# Minibinder mutations against bacterial glucose-6-phosphate isomerase

The target is a bacterial glucose-6-phosphate isomerase.

Target sequence: MASEPKVTDLQKDGKYQPILEGAPQTCGMRSGRVRLEKGETCGEHSTKSHEETLVFLAGSGQALLGEDRKPYEVGEGKVCYIPPHTLHDIKNTGKTPLVYIFCVAPVQEELEDKQ

Starting binder sequence: GLLAFLLSFFESPRARADFRDVYEDFRRYLRRSGNPSEDAVEFYLERRLHRFAGYLSEEKREEIMREMIAAALV

Modelled complex:
């Protein structure tokens, strides 16, 4: 029932490694490790009633943020904050794998039971 | 429709709301990505559907993925 502390190794291989699934495993936070090969994207989606931070571990690429898809350079050593209700995509524009961790947490509106 | 069918897999109102969000994003992804390959669609869905591992068996999640991939390729 109650969430418990957890330490997880990051896997070097594979396109995706789930880390935190959200409720009920956690109080709402989700996390995973994404590895994009040259030219790949994570696929466009919205943060909705969550906020997101991306921590980039290797490679270089672009975060395409907002309805106008404004490009921001991302890659090793960068952290990208994405506020709620923000359309975004991540693209590997470099020659080596782009690797990052995403962490997504619900905001006040999501935590309220409106159902 | 397809969404109504897929929502029938979920019993929790919270999970249904989350799935509607995922479905909406998927529709937008398909429309704006042009003609994504089946492999790209599968990679997208694997990541987006894994959040439901606590609500649905692997078999049911795979069935949902197959239906969504089939709809994407039409």
């Amino acid at each position: 029932m109650a969430s418990e502390p957890k330490v997880t190794d990051l896997q070097k291989d594979g396109k995706y490694q789930p880390i935190l699934e959200g409720a009920p495993q956690t109080c709402g936070m989700r996390s995973g490790r994404v590895r994009l090969e040259k030219g790949e994207t994570c696929g466009e989606h919205s943060t909705k009633s969550h906020e997101e931070t991306l921590v980039f571990l290797a490679g270089s690429g672009q975060a395409l943020l907002g309805e106008d898809r404004k490009p921001y350079e991302v890659g090793e050593g960068k952290v990208c904050y994405i506020p709620p209700h923000t359309l975004h995509d991540i693209k590997n524009t470099g020659k080596t794998p782009l690797v990052y961790i995403f962490c997504v947490a619900p905001v006040q509106e999501e935590l309220e039971d409106k159902q | 429709g397809l969404l109504a069918f897929l929502l029938s897999f979920f019993e929790s109102p919270r999970a249904r709301a989350d799935f509607r969000d995922v479905y909406e994003d998927f529709r937008r992804y398909l429309r704006r990505s042009g003609n994504p390959s089946e492999d790209a669609v599968e990679f997208y869905l694997e990541r987006r559907l894994h959040r439901f591992a606590g609500y649905l068996s692997e078999e049911k999640r795979e069935e949902i993925m197959r239906e969504m991939i089939a709809a994407a390729l039409v």

All structures and effects on binding described here are computed predictions, not laboratory measurements.

## Candidate 1

The starting binder is the first parent, and it receives asparagine in place of Arg32. This helix 2 arginine packs against target Glu44 and forms a salt bridge with it, while lying near the like-charged target Arg69.

Predicted affinity falls, and the model finds no reliable binding position. A short, neutral side chain cannot keep the salt bridge, whose loss probably outweighs any relief from repulsion.

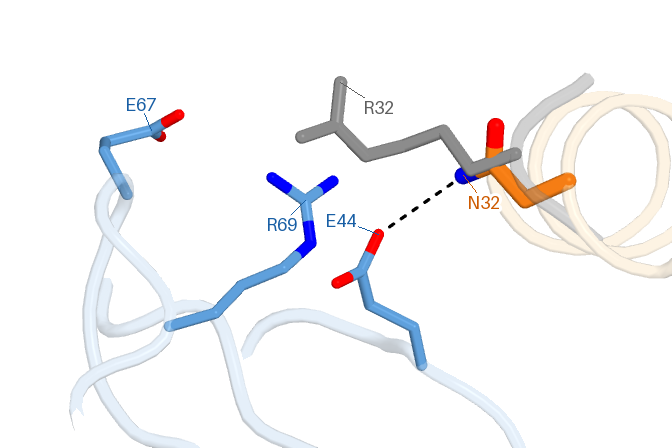
Asparagine (new, orange) in place of binder Arg32 (old, gray), with target Glu44, Glu67 and Arg69 (blue). In every panel, a dashed line is a polar contact in that particular model; only those that persist from model to model count as bonds in the text.

## Candidate 2

This candidate has glutamine in place of Arg14 and alanine in place of Arg47. Arg14, in helix 2, makes no lasting target contact. Arg47, in helix 3, lies against target Tyr16 and Cys42 and hydrogen-bonds to the Cys42 backbone.

The pair is predicted to destabilize the complex severely, leaving its arrangement uncertain. Removing the Arg47 side chain is the likelier cause, although neither mutation is isolated.

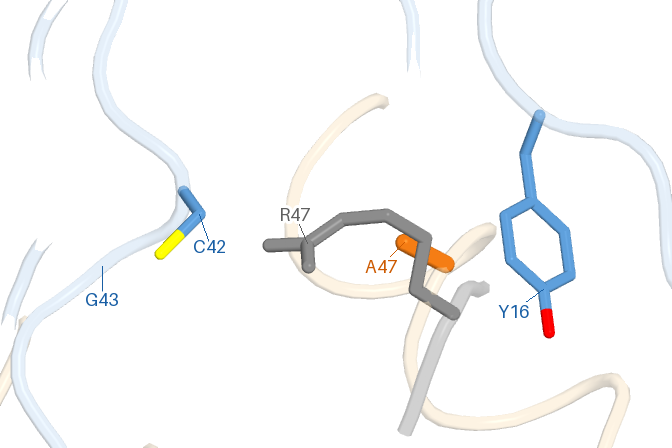
Alanine in place of binder Arg47, with target Tyr16, Cys42 and Gly43.

## Candidate 3

Tyrosine goes in place of Gly54, a binder loop residue that only grazes target Glu21.

The mutation is expected to hurt greatly, and no dependable docking emerges. The ring may lack room, or the loop may need a backbone conformation that glycine adopts more easily.

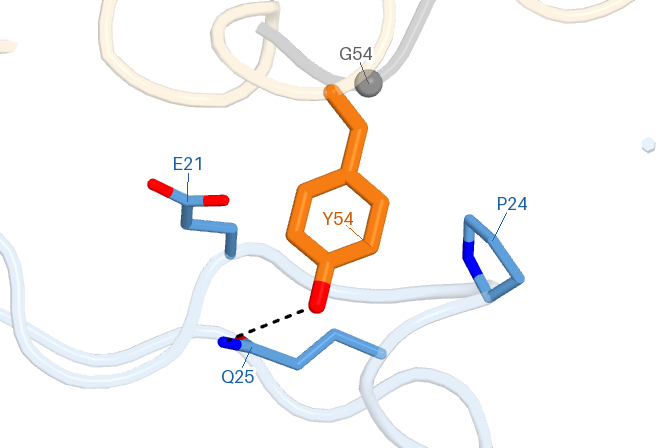
Tyrosine in place of binder Gly54, with target Glu21, Pro24 and Gln25.

## Candidate 4

The mutation is glutamate in place of Arg28, which reaches from helix 2 to form salt bridges with target Glu44 and Glu67 and rest on target Leu87.

Predicted affinity falls, and the binder's placement becomes unclear. Reversing the charge beside this acidic patch presumably turns attraction into repulsion.

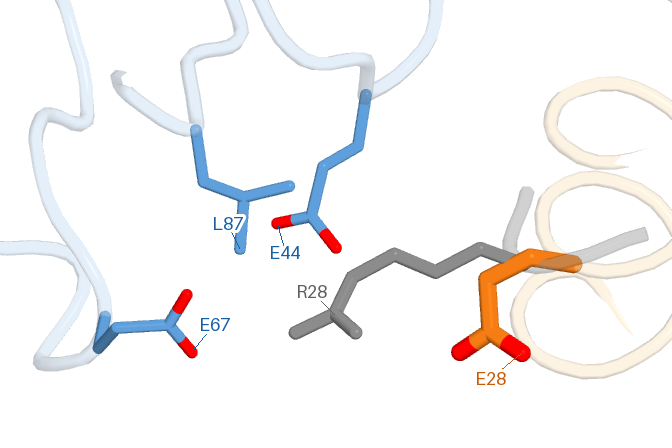
Glutamate in place of binder Arg28, with target Glu44, Glu67 and Leu87.

## Candidate 5

Helix 3 receives glutamine in place of Arg48. The arginine packs against target His45, close to the positive charge of target Arg30.

The change is predicted to stabilize the complex, and this candidate becomes the parent. Gln48 keeps the His45 contact without carrying a charge, so the gain probably reflects less repulsion from Arg30.

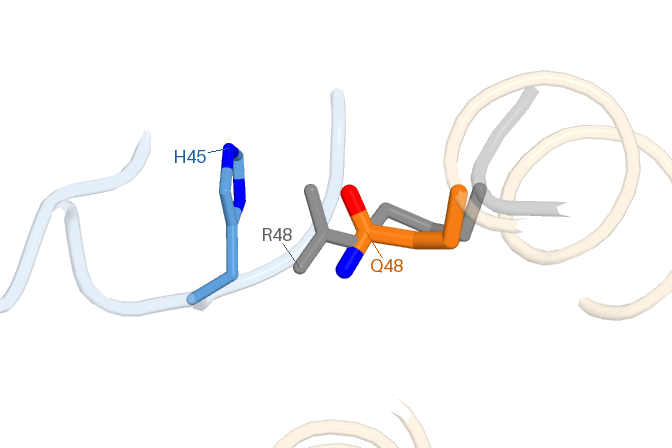
Glutamine in place of binder Arg48, with target His45.

## Candidate 6

Further along helix 3 come aspartate in place of His50 and glutamine in place of Arg51. In the parent, the histidine touches target Tyr16, Pro18 and Glu21, while the arginine lies against target Arg30 despite their like charges.

Predicted affinity rises, and both mutations are carried forward. Asp50 gives up Pro18 and Glu21 but packs against Tyr16 and hydrogen-bonds to it. Gln51 stays on Arg30 without the charge conflict. Either change could account for the gain, which comes despite the loss of a salt bridge between binder Glu24 and target Lys48.

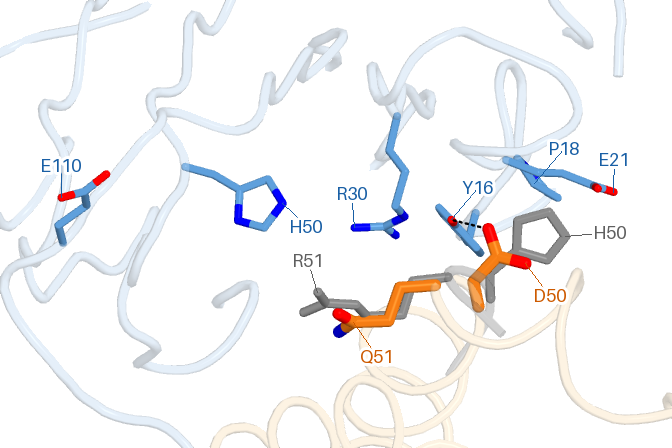
Aspartate in place of binder His50 and glutamine in place of binder Arg51, with target Tyr16, Pro18, Glu21, Arg30, His50 and Glu110.

## Candidate 7

This candidate combines tryptophan in place of Glu46 with tyrosine in place of Ala53. Glu46, in helix 3, leans on target Tyr16, and Ala53, in the following loop, just brushes target Glu21.

Together they are expected to hurt badly, and the model cannot place the binder with confidence. The large rings may crowd the interface, but their effects cannot be separated.

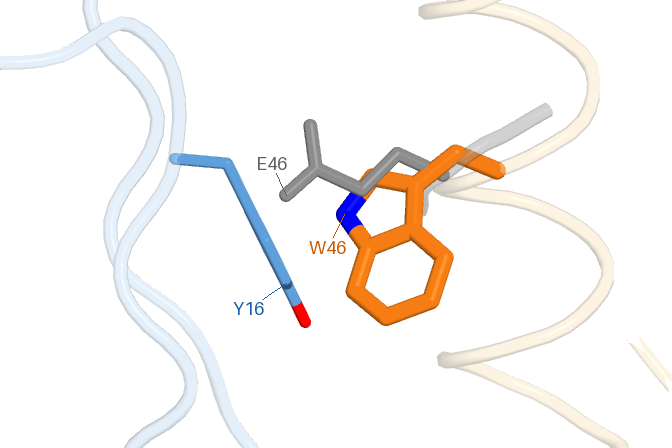
Tryptophan in place of binder Glu46, with target Tyr16.

## Candidate 8

Threonine is introduced in place of Asp21, a helix 2 residue that packs against target Lys48.

Predicted affinity falls sharply. Thr21 still touches Lys48, so the contacts do not explain the drop. One possibility is that a side chain branching close to the backbone fits this helical site poorly.

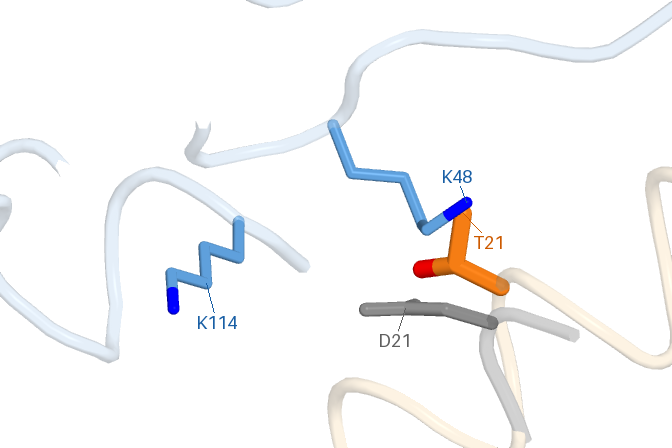
Threonine in place of binder Asp21, with target Lys48 and Lys114.

## Candidate 9

The same site now takes isoleucine in place of Asp21, the parent's contact with target Lys48.

This is predicted to destabilize the complex strongly, and no convincing bound arrangement remains. Isoleucine branches as threonine does and is larger, which is consistent with a problem of shape.

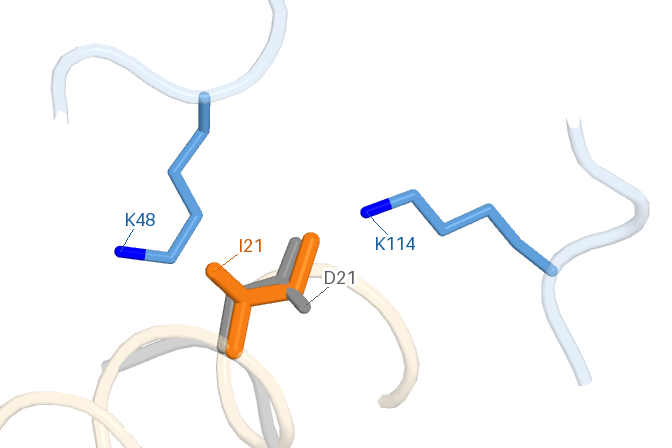
Isoleucine in place of binder Asp21, overlaid on the parent's pose, with target Lys48 and Lys114.

## Candidate 10

The mutations are valine in place of Asp39, tyrosine in place of Ala53 and valine in place of Gly54. The original residues make only glancing contacts: Asp39, in helix 3, with target Lys15, and the loop residues Ala53 and Gly54 with target Glu21 and Pro24, respectively.

A large fall in predicted affinity follows, with the docking unresolved. As in candidate 3, replacing the glycine may strain or crowd the loop, though the other mutations could contribute.

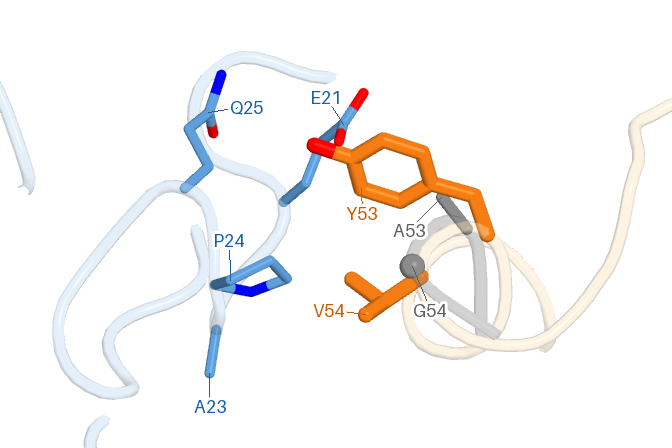
Tyrosine in place of binder Ala53 and valine in place of binder Gly54, overlaid on the parent's pose, with target Glu21, Ala23, Pro24 and Gln25.

## Candidate 11

This candidate carries histidine in place of Arg20, lysine in place of Asp21 and glutamine in place of Arg47. Arg20, in helix 2, has no regular target partner. Asp21 meets target Lys48, and Arg47 engages target Tyr16 and Cys42.

The set is expected to hurt substantially and yields no trustworthy pose. Lys21 could repel target Lys48, and glutamine may fill the arginine's site incompletely, but neither effect is isolated.

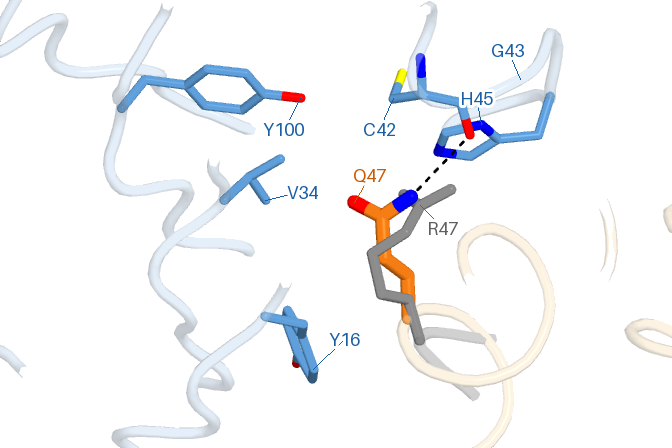
Glutamine in place of binder Arg47, with target Tyr16, Val34, Cys42, Gly43, His45 and Tyr100.

## Candidate 12

The only mutation is glutamate in place of Arg47, which packs against target Tyr16 and Cys42 and hydrogen-bonds to the Cys42 backbone.

Predicted affinity falls steeply, and the binding position is uncertain. Glutamate is shorter, oppositely charged and unable to donate a side-chain hydrogen bond. With candidates 2 and 11, this suggests that the site favors arginine's reach and chemistry.

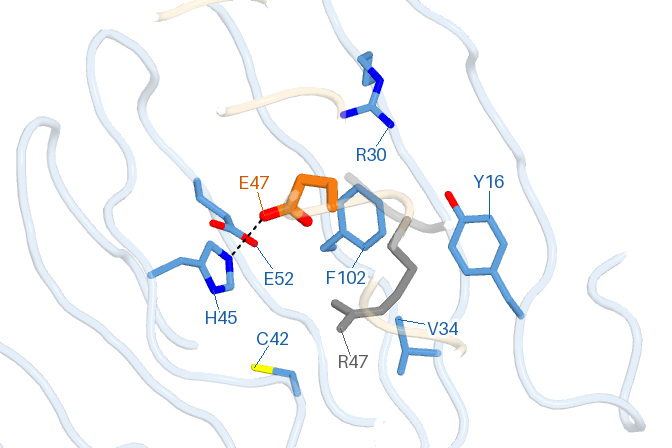
Glutamate in place of binder Arg47, with target Tyr16, Arg30, Val34, Cys42, His45, Glu52 and Phe102.

## Candidate 13

Tyrosine in place of Asp21 is paired with aspartate in place of Glu46. The parent's residues rest on target Lys48 and Tyr16, respectively.

The model predicts marked destabilization of the complex and settles on no clear arrangement. Bulk at binder position 21 may again be responsible, or the shorter Asp46 may fail to reach Tyr16.

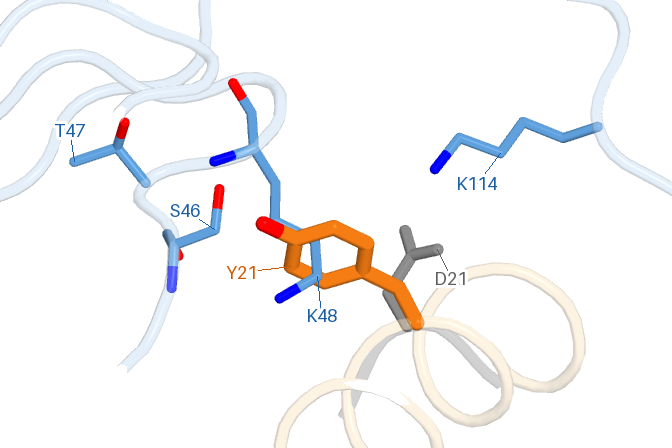
Tyrosine in place of binder Asp21, overlaid on the parent's pose, with target Ser46, Thr47, Lys48 and Lys114.

## Candidate 14

Here the binder has leucine in place of Val22 and glutamate in place of Asp50. Val22, in helix 2, scarcely reaches target Lys48, while Asp50 packs against and hydrogen-bonds to target Tyr16.

The combination is expected to hurt. Leu22 makes no persistent target contact, and Glu50 leaves Tyr16 for target Pro18, approaching the like-charged target Glu21. The lost hydrogen bond and new repulsion are plausible causes, though the leucine may share responsibility.

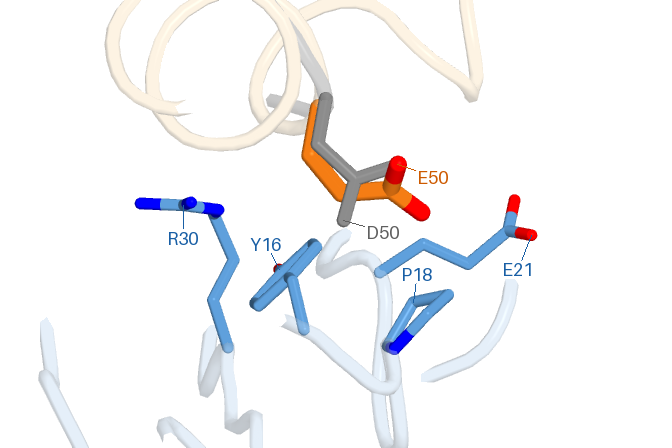
Glutamate in place of binder Asp50, with target Tyr16, Pro18, Glu21 and Arg30.

## Candidate 15

This candidate has glutamate in place of Phe5, glycine in place of Asp21 and lysine in place of Asn35. Neither Phe5, in helix 1, nor Asn35, in a loop, consistently touches the target. Asp21 packs against target Lys48.

The mutations are predicted to stabilize the complex, and all three enter the new parent. Glu5 and Lys35 also lack steady target contacts, and Gly21 only skims Lys48. No new contact explains the gain, and no single mutation can be credited. Still, aspartate is evidently dispensable in this combination, so the earlier losses at position 21 may reflect size and shape more than a missing negative charge.

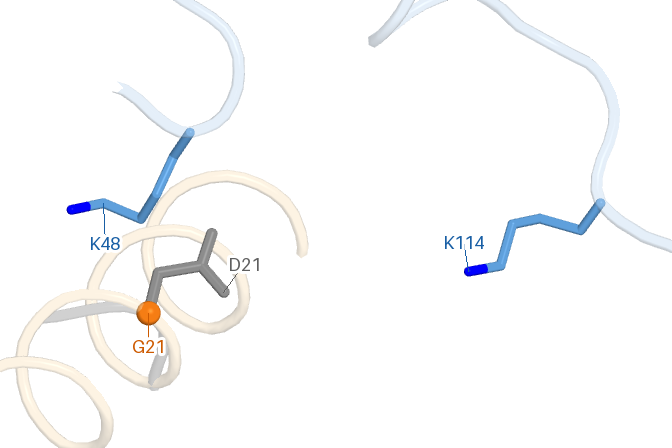
Glycine in place of binder Asp21, with target Lys48 and Lys114.

## Candidate 16

Alanine in place of Val22 accompanies histidine in place of Tyr44. Val22 lightly touches target Lys48. Tyr44, in helix 3, packs against target Gly43 and hydrogen-bonds to the backbone of target Glu44.

Predicted affinity falls a long way, and the binder has no well-defined placement. Histidine may be too short to keep the tyrosine's hydrogen bond, although alanine could also loosen the binder's own packing.

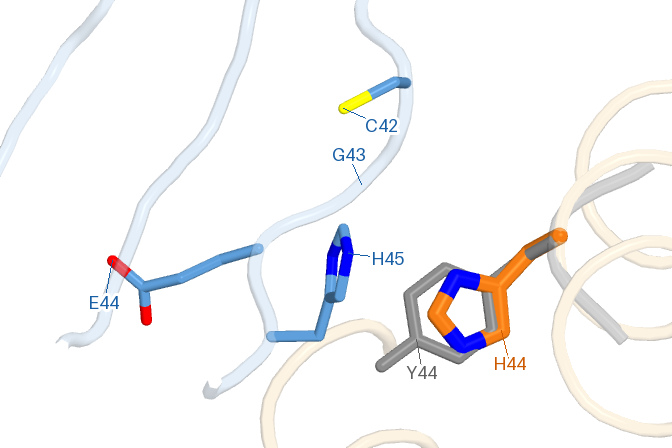
Histidine in place of binder Tyr44, with target Cys42, Gly43, Glu44 and His45.

## Candidate 17

The mutations are glutamine in place of Arg47, methionine in place of Asp50 and tyrosine in place of Ala53. In this parent, Arg47 has its contacts with target Tyr16 and Cys42, plus a backbone hydrogen bond to target Arg30. Asp50 packs against and hydrogen-bonds to Tyr16, and Ala53 rests on target Glu21.

This set is predicted to destabilize the complex greatly. Gln47 retains Tyr16 and the Cys42 hydrogen bond but loses the Cys42 packing and the Arg30 bond. Met50 spreads over target Tyr16, Pro18 and Glu21 without hydrogen bonding, and Tyr53 stays against Glu21. The broader packing at position 50 apparently fails to offset the losses, though no mutation is isolated.

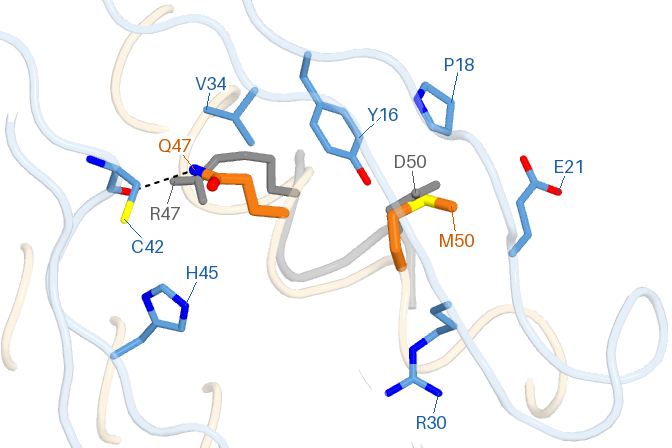
Glutamine in place of binder Arg47 and methionine in place of binder Asp50, with target Tyr16, Pro18, Glu21, Arg30, Val34, Cys42 and His45.

## Final design

The best design is candidate 15, which carries Glu5, Gly21, Lys35, Gln48, Asp50 and Gln51. Its predicted affinity is far above that of the starting binder, and its interface is modelled with confidence.

Final binder sequence: GLLAELLSFFESPRARADFRGVYEDFRRYLRRSGKPSEDAVEFYLERQLDQFAGYLSEEKREEIMREMIAAALV

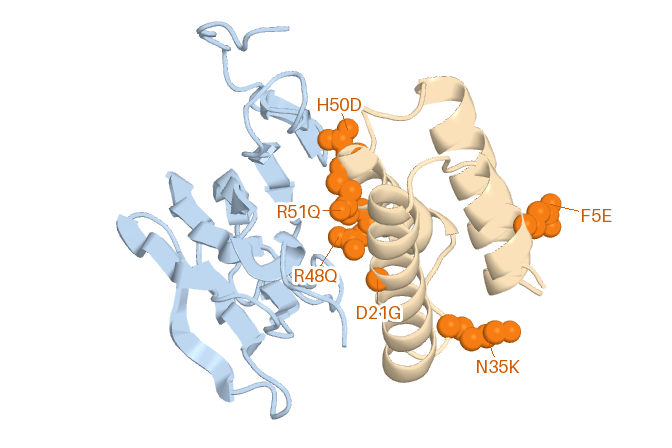
The whole final complex, with the target in pale blue, the binder in pale orange and side chains that differ from the start as orange spheres.

## What the predictions favor

Binder helices 2 and 3 carry the interface. In helix 3, the predictions favor arginine at 47, against target Tyr16 and Cys42, and neutral glutamine at 48, near target Arg30. Glutamine at 51 and a short hydrogen-bonding aspartate at 50, facing target Tyr16, are favored as a pair. Tyrosine at 44 reaches the target Glu44 backbone, and Glu46 adds packing on Tyr16.

In helix 2, arginines are favored at 28 and 32, beside the acidic patch around target Glu44, although Arg28 retains only its contact with target Leu87 in the final model. Other contacts persist but are untested by mutation: binder Asp25 with target His45, Ser46 and Lys48, binder Tyr29 with target Gly43, and binder Phe43 with target Lys15, Tyr16 and Leu36.

The predictions argue against replacing Arg47, placing branched or bulky residues at binder position 21, and putting positive charge near target Arg30 or negative charge near target Glu44 and Glu67. They also favor a compact loop after helix 3, with glycine at 54 and, on the weaker evidence of combined mutations, alanine at 53.